# Designing a minibinder against a DUF1905 domain

A tryptophan sits on a loop of this target, offering a broad aromatic face and a ring nitrogen that can donate a hydrogen bond. It belongs to a DUF1905 domain-containing protein from Alphaproteobacteria, and the binder facing it is a helical miniprotein of 89 residues.

Target sequence: MSYSFTGRLWRWQGEAPASWIFVTLPGDIAFEIKCQVADRRAWGSVAVEARIGATAWHTSLFPEKAAGSYLLPIKASVRKTENLGDGDEATIELTVKG

Starting binder: MSEEIKKKVERLDSLFFQFILSFYDDEVTDEEIAEILKKVIEVAVEVKGYYDVEKEVKELKELAKEDFNEEKYQKINKSLDKVMKKVNQ

Predicted complex (target, then binder):
Amino acid sequence: MSYSFTGRLWRWQGEAPASWIFVTLPGDIAFEIKCQVADRRAWGSVAVEARIGATAWHTSLFPEKAAGSYLLPIKASVRKTENLGDGDEATIELTVKG
Amino acid sequence: MSEEIKKKVERLDSLFFQFILSFYDDEVTDEEIAEILKKVIEVAVEVKGYYDVEKEVKELKELAKEDFNEEKYQKINKSLDKVMKKVNQ
Repeated sequence: MSYSFTGRLWRWQGEAPASWIFVTLPGDIAFEIKCQVADRRAWGSVAVEARIGATAWHTSLFPEKAAGSYLLPIKASVRKTENLGDGDEATIELTVKG
Repeated sequence: MSEEIKKKVERLDSLFFQFILSFYDDEVTDEEIAEILKKVIEVAVEVKGYYDVEKEVKELKELAKEDFNEEKYQKINKSLDKVMKKVNQ
């Protein structure tokens, strides 16, 4: 199952000095994934391959409990390669593995 | 359920999330991952008197002494999933 959408990168500050950059999935895409995926990993995550421009990587979607959506983490090496930061928009191609 | 225990469970959930995220970001060091895991275990110890999670806490403590690899990461995540299932019943 594959999806394409444009989303805005935003920073989530964790405990200690750790922080993370996410994109929140559009609600309709999140709903389709929630309904179709049977195999869940740790913390209810869903394994995916993501792509921005020419850069693809393996990661997971994580439930966003309050909104009923998913968060897609954008790792640092992808952000550096695609010259993306907090507040930027990216077009993301997403393939759900399981 | 006391407000204090609710806060500890919410914090444990958030720390578990951060532990998983640390493996999806290539700028997070092994030292930072270990620090997050220590915080996870600290909170898990605080809730074990209210929930039947003593086995999982002991398992997590032993896993924390070892270098991280994919196998240990999966074992830690499975143990934490069991803890969260029990505290959220």

All structures and binding effects here come from model predictions, and experiments might show something different.

That tryptophan is the target's Trp43, which shares the site with Trp12, Trp20, Phe22 and Phe62. The binder lays its first helix across these rings, and the following loop reaches the target's Ala76 and Ser77. Each design adds mutations to the template, the best design so far, and is compared with it.

## Lysine in place of Asp13 and Glu59

With lysine in place of both Asp13 and Glu59, the binder is predicted to bind worse. Asp13, on the first helix, hydrogen-bonds to the target's Trp43 and forms a salt bridge with its Lys65. Lysine only grazes that tryptophan and carries the wrong charge for the bridge. Position 59 has no steady contact either way, so Asp13 is the likelier source of the loss. The starting binder remains the template.

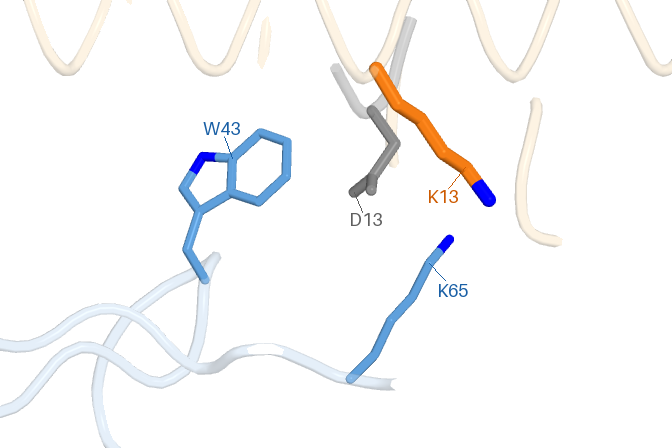
Lysine in place of Asp13 near the target's Trp43 and Lys65, with the old side chain gray, the new one orange and target residues blue. Throughout, dashed lines are the polar contacts of just the one model drawn; the discussion ignores those that don't recur across predictions.

## Alanine in place of Phe17, threonine in place of Val28

Alanine in place of Phe17, with threonine in place of Val28, is strongly disfavored by the calculation, which finds no reliable placement for the binder. In the template, Phe17 nestles among the target's Trp12, Phe22, Trp43 and Phe62, a space a methyl group cannot fill. Threonine also adds polarity where Val28 meets the target's Trp20, so both mutations may contribute.

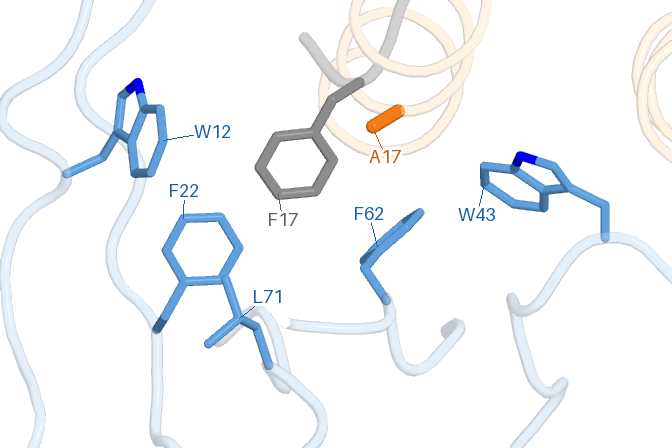
Alanine in place of Phe17, with the target's Trp12, Phe22, Trp43 and Phe62.

## Asparagine in place of Ser14 and Leu15

Putting asparagine in place of both Ser14 and Leu15 makes the modelled interaction stronger. The local contacts do not explain why: position 14 still just brushes the target's Trp12, and position 15 loses touch with its Glu15. Elsewhere, the binder's Glu35, Leu60 and Glu66 pick up the target's Pro17, Trp43 and Arg41, respectively, while Ile20 and Leu21 leave its Phe62. The binder may be settling a little differently. This design becomes the template.

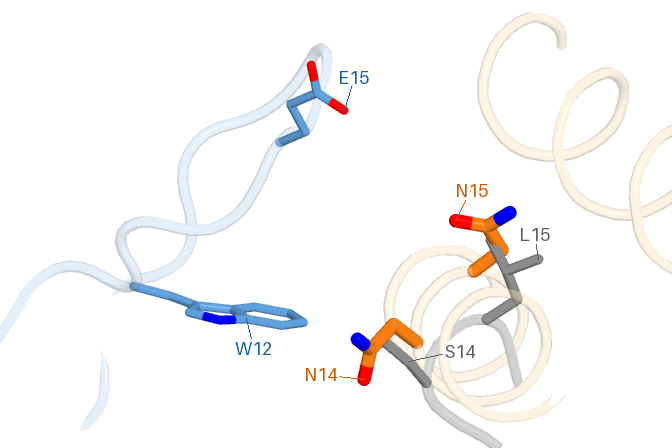
Asparagine in place of Ser14 and Leu15, beside the target's Trp12 and Glu15.

## Glutamate in place of Gln18, phenylalanine in place of Tyr24

Glutamate in place of Gln18 and phenylalanine in place of Tyr24 are together computed to be highly unfavorable, leaving the binding geometry uncertain. Gln18 lies against the target's Trp12 and Trp20 and hydrogen-bonds to the backbone of its Glu15. Glutamate has no side-chain donor and brings a charge among those rings. Tyr24, which rests on the target's Thr59, Ser60 and Phe62, loses its hydroxyl too.

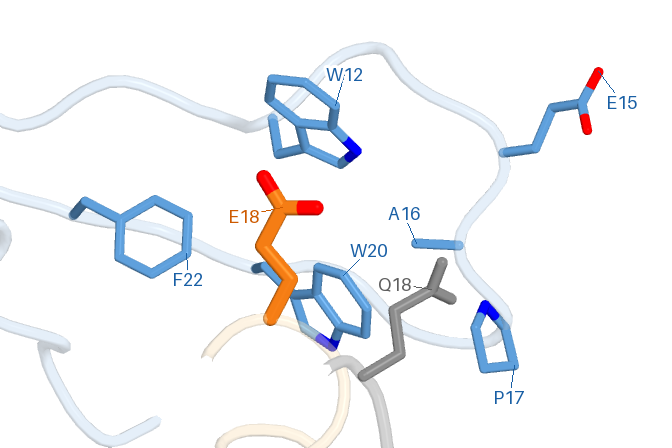
Glutamate in place of Gln18, with the target's Trp12, Glu15, Ala16 and Trp20.

## Valine in place of Ile36, aspartate in place of Glu66

The modelled interaction gets much weaker with valine in place of Ile36 and aspartate in place of Glu66, and no trustworthy complex emerges. Each side chain loses just one carbon. Ile36 on the second helix touches the target's Pro17, and Glu66 on the third pairs with its Arg41, so shorter versions may fail to reach.

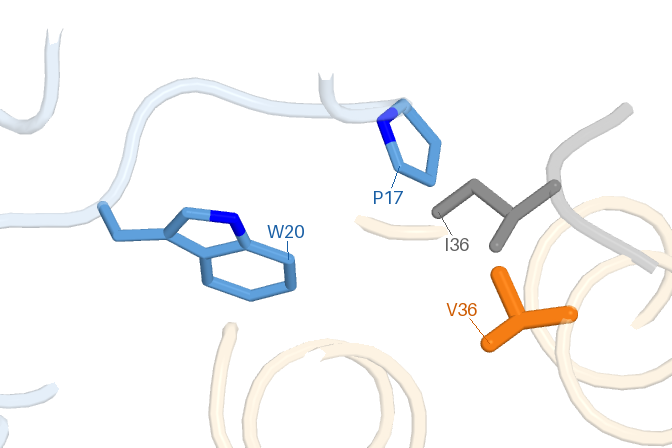
Valine in place of Ile36, near the target's Pro17 and Trp20.

## Aspartate in place of Ser22, lysine in place of Glu27

A design with aspartate in place of Ser22 and lysine in place of Glu27 is predicted to bind far worse, with its position left in doubt. Glu27, in the binder's loop, forms a salt bridge with the target's Lys80, and reversing its charge could turn attraction into repulsion. Aspartate also puts a charge near the target's Trp20, which Ser22 only skims.

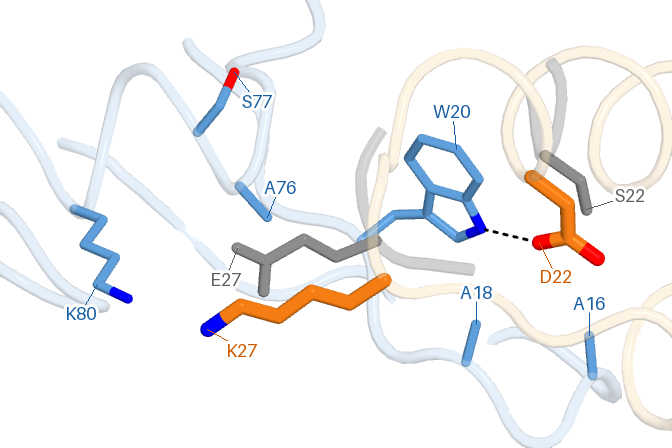
Lysine in place of Glu27 and aspartate in place of Ser22, with the target's Trp20, Ala76 and Lys80.

## Isoleucine in place of Ser22, threonine in place of Asp26

Isoleucine in place of Ser22, paired with threonine in place of Asp26, is predicted to be severely deleterious, and the model cannot settle on a complex. Asp26 pairs with the target's Lys75 and hydrogen-bonds to both the backbone and side chain of its Ser77. Neutral threonine cannot supply that salt bridge. Isoleucine might also crowd the target's Trp20.

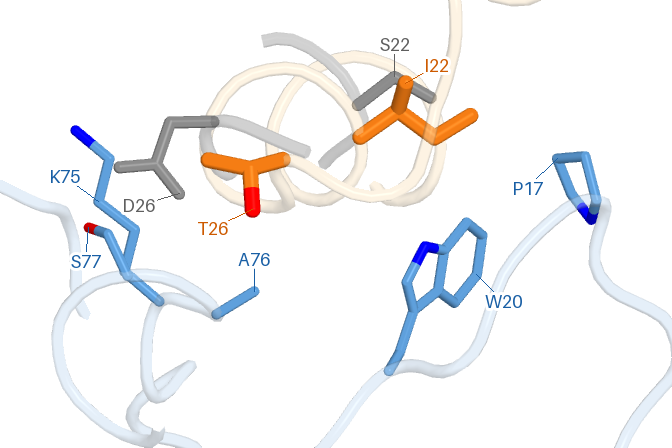
Threonine in place of Asp26 and isoleucine in place of Ser22, with the target's Trp20, Lys75 and Ser77.

## Leucine in place of Glu35 and Asp67

The calculation strongly disfavors leucine in place of both Glu35 and Asp67. Position 35 keeps its contact with the target's Pro17. Position 67, on the third helix, gives up a salt bridge to the target's Arg41 and a hydrogen bond to its Ser60. The binder's Tyr24 now bonds to that serine, but the result suggests this polar patch is a poor home for leucine.

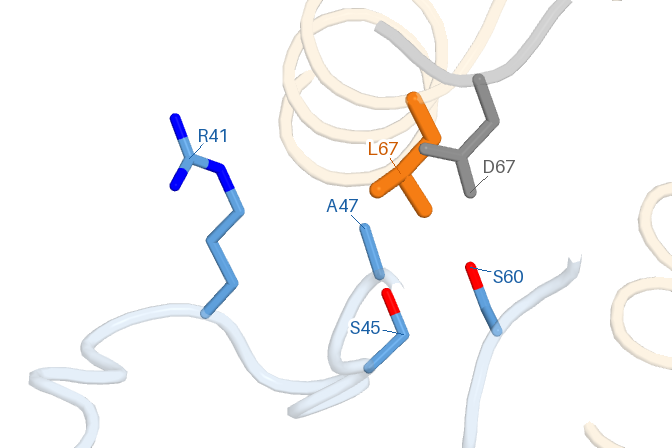
Leucine in place of Asp67, near the target's Arg41, Ser45 and Ser60.

## Asparagine in place of Phe16, threonine in place of Glu35

With asparagine in place of Phe16 and threonine in place of Glu35, predicted binding is much worse and the docking is unreliable. Phe16 leans on the target's Trp43, and a small amide offers far less surface to that ring. Threonine may also fall short of the target's Pro17, which Glu35 touches.

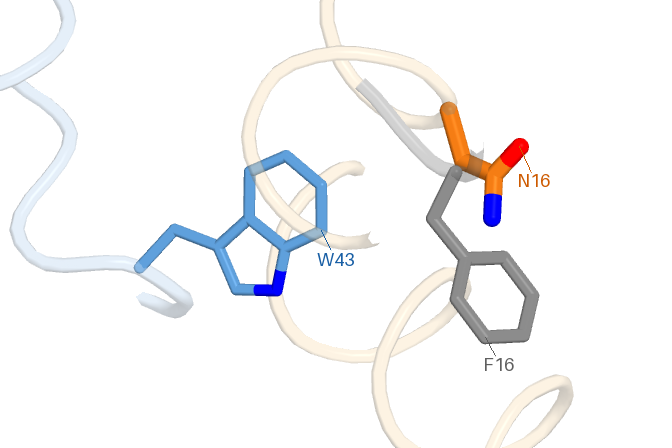
Asparagine in place of Phe16 beside the target's Trp43, overlaid on the template's pose.

## Glutamine in place of Glu32, isoleucine in place of Leu60

Glutamine in place of Glu32 and isoleucine in place of Leu60 greatly weaken the modelled interaction, and the binder has no convincing placement. In the template, these positions touch the target's Pro17 and Trp43, respectively. One mutation removes a charge and the other moves a branch closer to the backbone, but the contacts do not account for so large an effect.

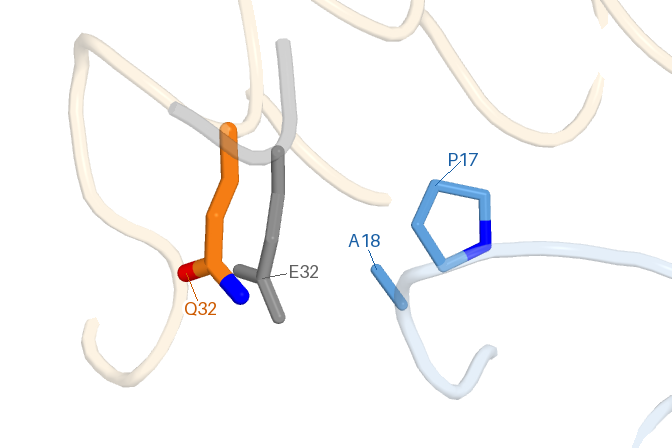
Glutamine in place of Glu32 near the target's Pro17 and Ala18, overlaid on the template's pose.

## Lysine in place of Asp13, serine in place of Asp26

Combining lysine in place of Asp13 with serine in place of Asp26 is computed to be very unfavorable, with no dependable structure for the complex. Asp13 hardly meets the target's Trp43 in this template, which points suspicion toward position 26. Serine, like threonine earlier, lacks the charge to pair with the target's Lys75, although neither mutation is tested alone.

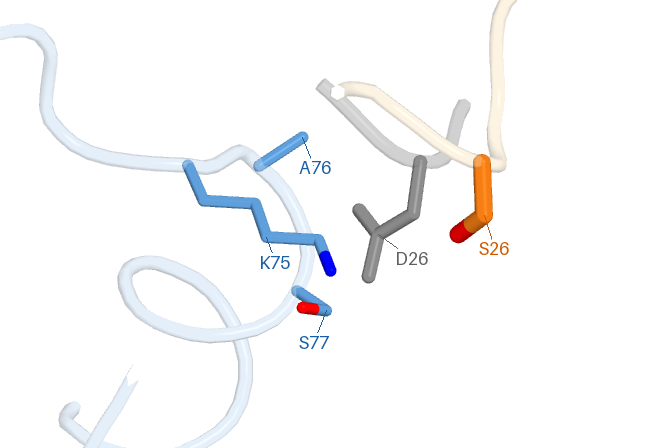
Serine in place of Asp26, with the target's Lys75, Ala76 and Ser77.

## Tryptophan in place of Glu59, asparagine in place of Asp67

Tryptophan in place of Glu59, alongside asparagine in place of Asp67, is predicted to be deleterious. The new ring gains contact with the target's Ala42, and the binder's Tyr24 and Glu56 add hydrogen bonds. Asparagine keeps the bond to the target's Ser60 but loses the salt bridge to its Arg41. The decline is milder than in the design with leucine here, consistent with both polarity and charge mattering.

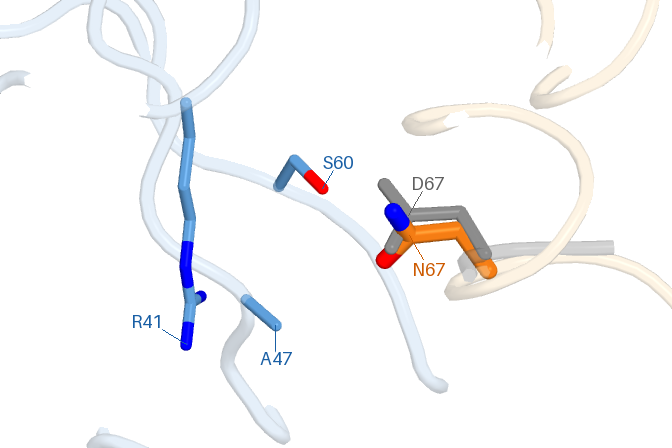
Asparagine in place of Asp67, with the target's Arg41, Ala47 and Ser60.

## Glutamate in place of Val28, glutamine in place of Glu32

The binder is predicted to bind much worse with glutamate in place of Val28 and glutamine in place of Glu32, and its orientation is unresolved. Val28 sits against the target's Ala18 and Trp20, nonpolar neighbors that probably suit a carboxylate poorly. Glutamine at 32, by the target's Pro17, also appears in an earlier disfavored design and may share responsibility.

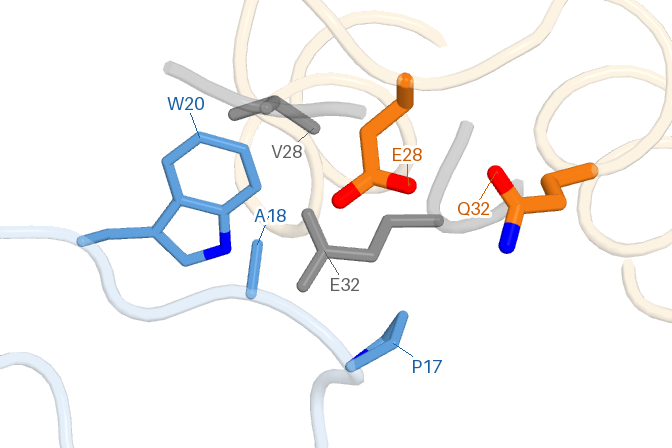
Glutamate in place of Val28 and glutamine in place of Glu32 near the target's Pro17, Ala18 and Trp20, overlaid on the template's pose.

## Histidine in place of Phe17, aspartate in place of Glu35

Histidine in place of Phe17, with aspartate in place of Glu35, is heavily disfavored by the calculation and yields no credible binding mode. Phe17 is surrounded by the target's aromatic cluster and Leu71. Histidine keeps a ring, but a smaller, polar one. Together with the alanine design, this suggests a need for hydrophobic bulk, though shortening Glu35 beside the target's Pro17 could also matter.

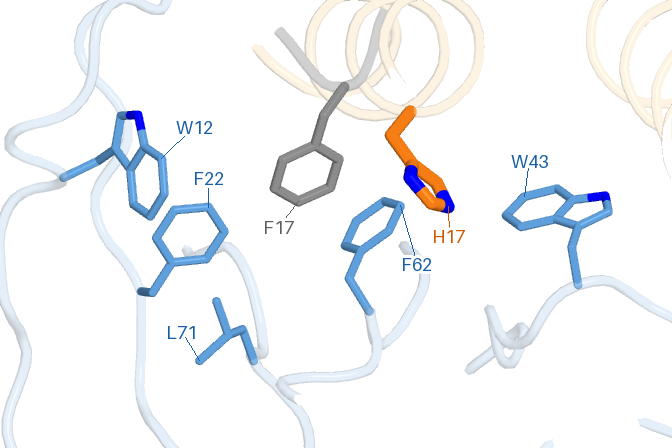
Histidine in place of Phe17, among the target's Trp12, Phe22, Trp43, Phe62 and Leu71.

## Glutamine in place of Phe16, phenylalanine in place of Leu60

The modelled interaction weakens sharply with glutamine in place of Phe16 and phenylalanine in place of Leu60, and the predicted arrangement is doubtful. Both original residues touch the target's Trp43. A polar amide at 16 again accompanies a large loss, and the added ring at 60 may be too bulky to compensate.

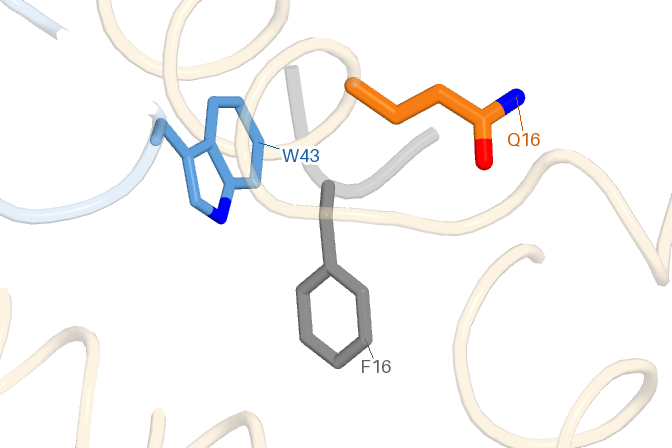
Glutamine in place of Phe16 beside the target's Trp43, overlaid on the template's pose.

## Leucine in place of Asn15, glutamate in place of Asp25

Leucine in place of Asn15 and glutamate in place of Asp25 are together predicted to be beneficial. Leucine restores the starting contact with the target's Glu15. In the loop, glutamate keeps aspartate's hydrogen bond to the backbone of the target's Ala76, while also reaching its Trp20 and forming a salt bridge with its Arg79. The binder's Leu21 regains the target's Phe62 as well. The extra reach is a plausible explanation, though leucine may contribute. Both mutations enter the template.

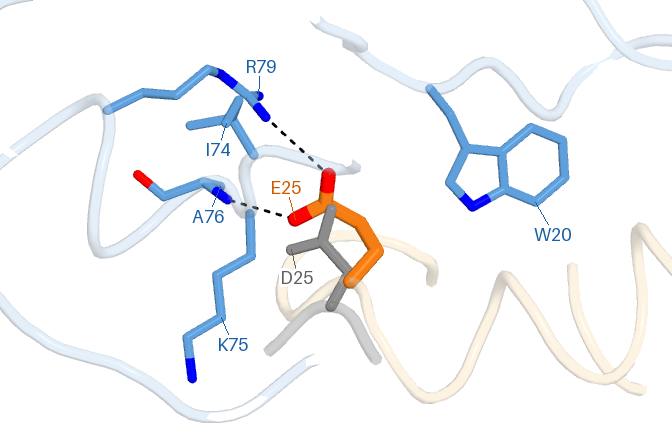
Glutamate in place of Asp25, with the target's Trp20, Lys75, Ala76 and Arg79.

## Phenylalanine in place of Asp13, lysine in place of Tyr24

With phenylalanine in place of Asp13 and lysine in place of Tyr24, the design is computed to be far less favorable, and it cannot be docked with confidence. Asp13 hydrogen-bonds to the target's Trp43 in this template, which phenylalanine's side chain cannot do. Lysine removes the ring lying on the target's Thr59, Ser60 and Phe62. Either loss could be responsible, and the template stays.

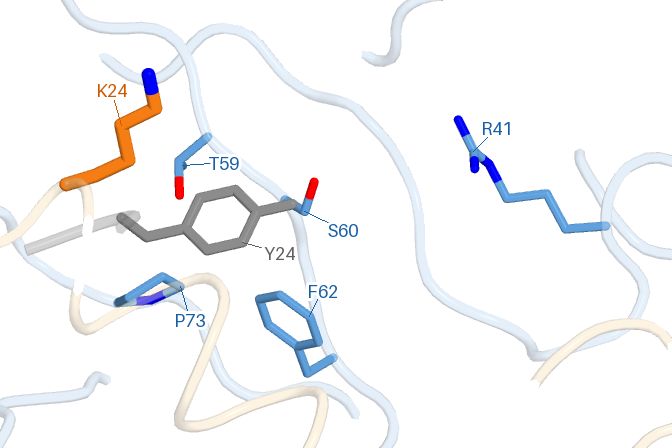
Lysine in place of Tyr24, near the target's Thr59, Ser60 and Phe62.

## What this target wants from a binder

The best design carries asparagine in place of Ser14 and glutamate in place of Asp25, with Leu15 back as it began. It is predicted to bind far better than the starting binder, and its interface is modelled with confidence.

Final binder: MSEEIKKKVERLDNLFFQFILSFYEDEVTDEEIAEILKKVIEVAVEVKGYYDVEKEVKELKELAKEDFNEEKYQKINKSLDKVMKKVNQ

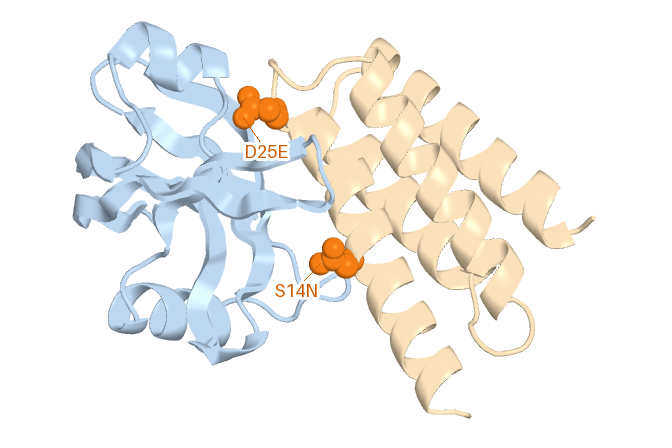
The final complex, with the target pale blue, the binder pale orange and side chains that differ from the start as orange spheres.

Because mutations come in pairs, the lessons about single positions are inferences. The predictions favor a hydrophobic center, with the binder's Phe17 and Leu21 in the target's aromatic cluster, and Phe16, Ile20, Leu60 and Leu63 around the target's Trp43. They also favor keeping the binder's Asp13 as a hydrogen-bond partner for that tryptophan, Gln18 for the backbone of the target's Glu15, and Tyr24 over the target's Phe62.

At the edges, the predictions favor acidic side chains with enough reach. The binder's Glu25, Asp26 and Glu27 meet the target's stretch from Lys75 to Arg79, while Glu66 and Asp67 pair with the target's Arg41. The changes to avoid, by these calculations, are small or polar replacements for the central phenylalanines, neutralizing or reversing those acids, and shortening side chains that span the gap to the target.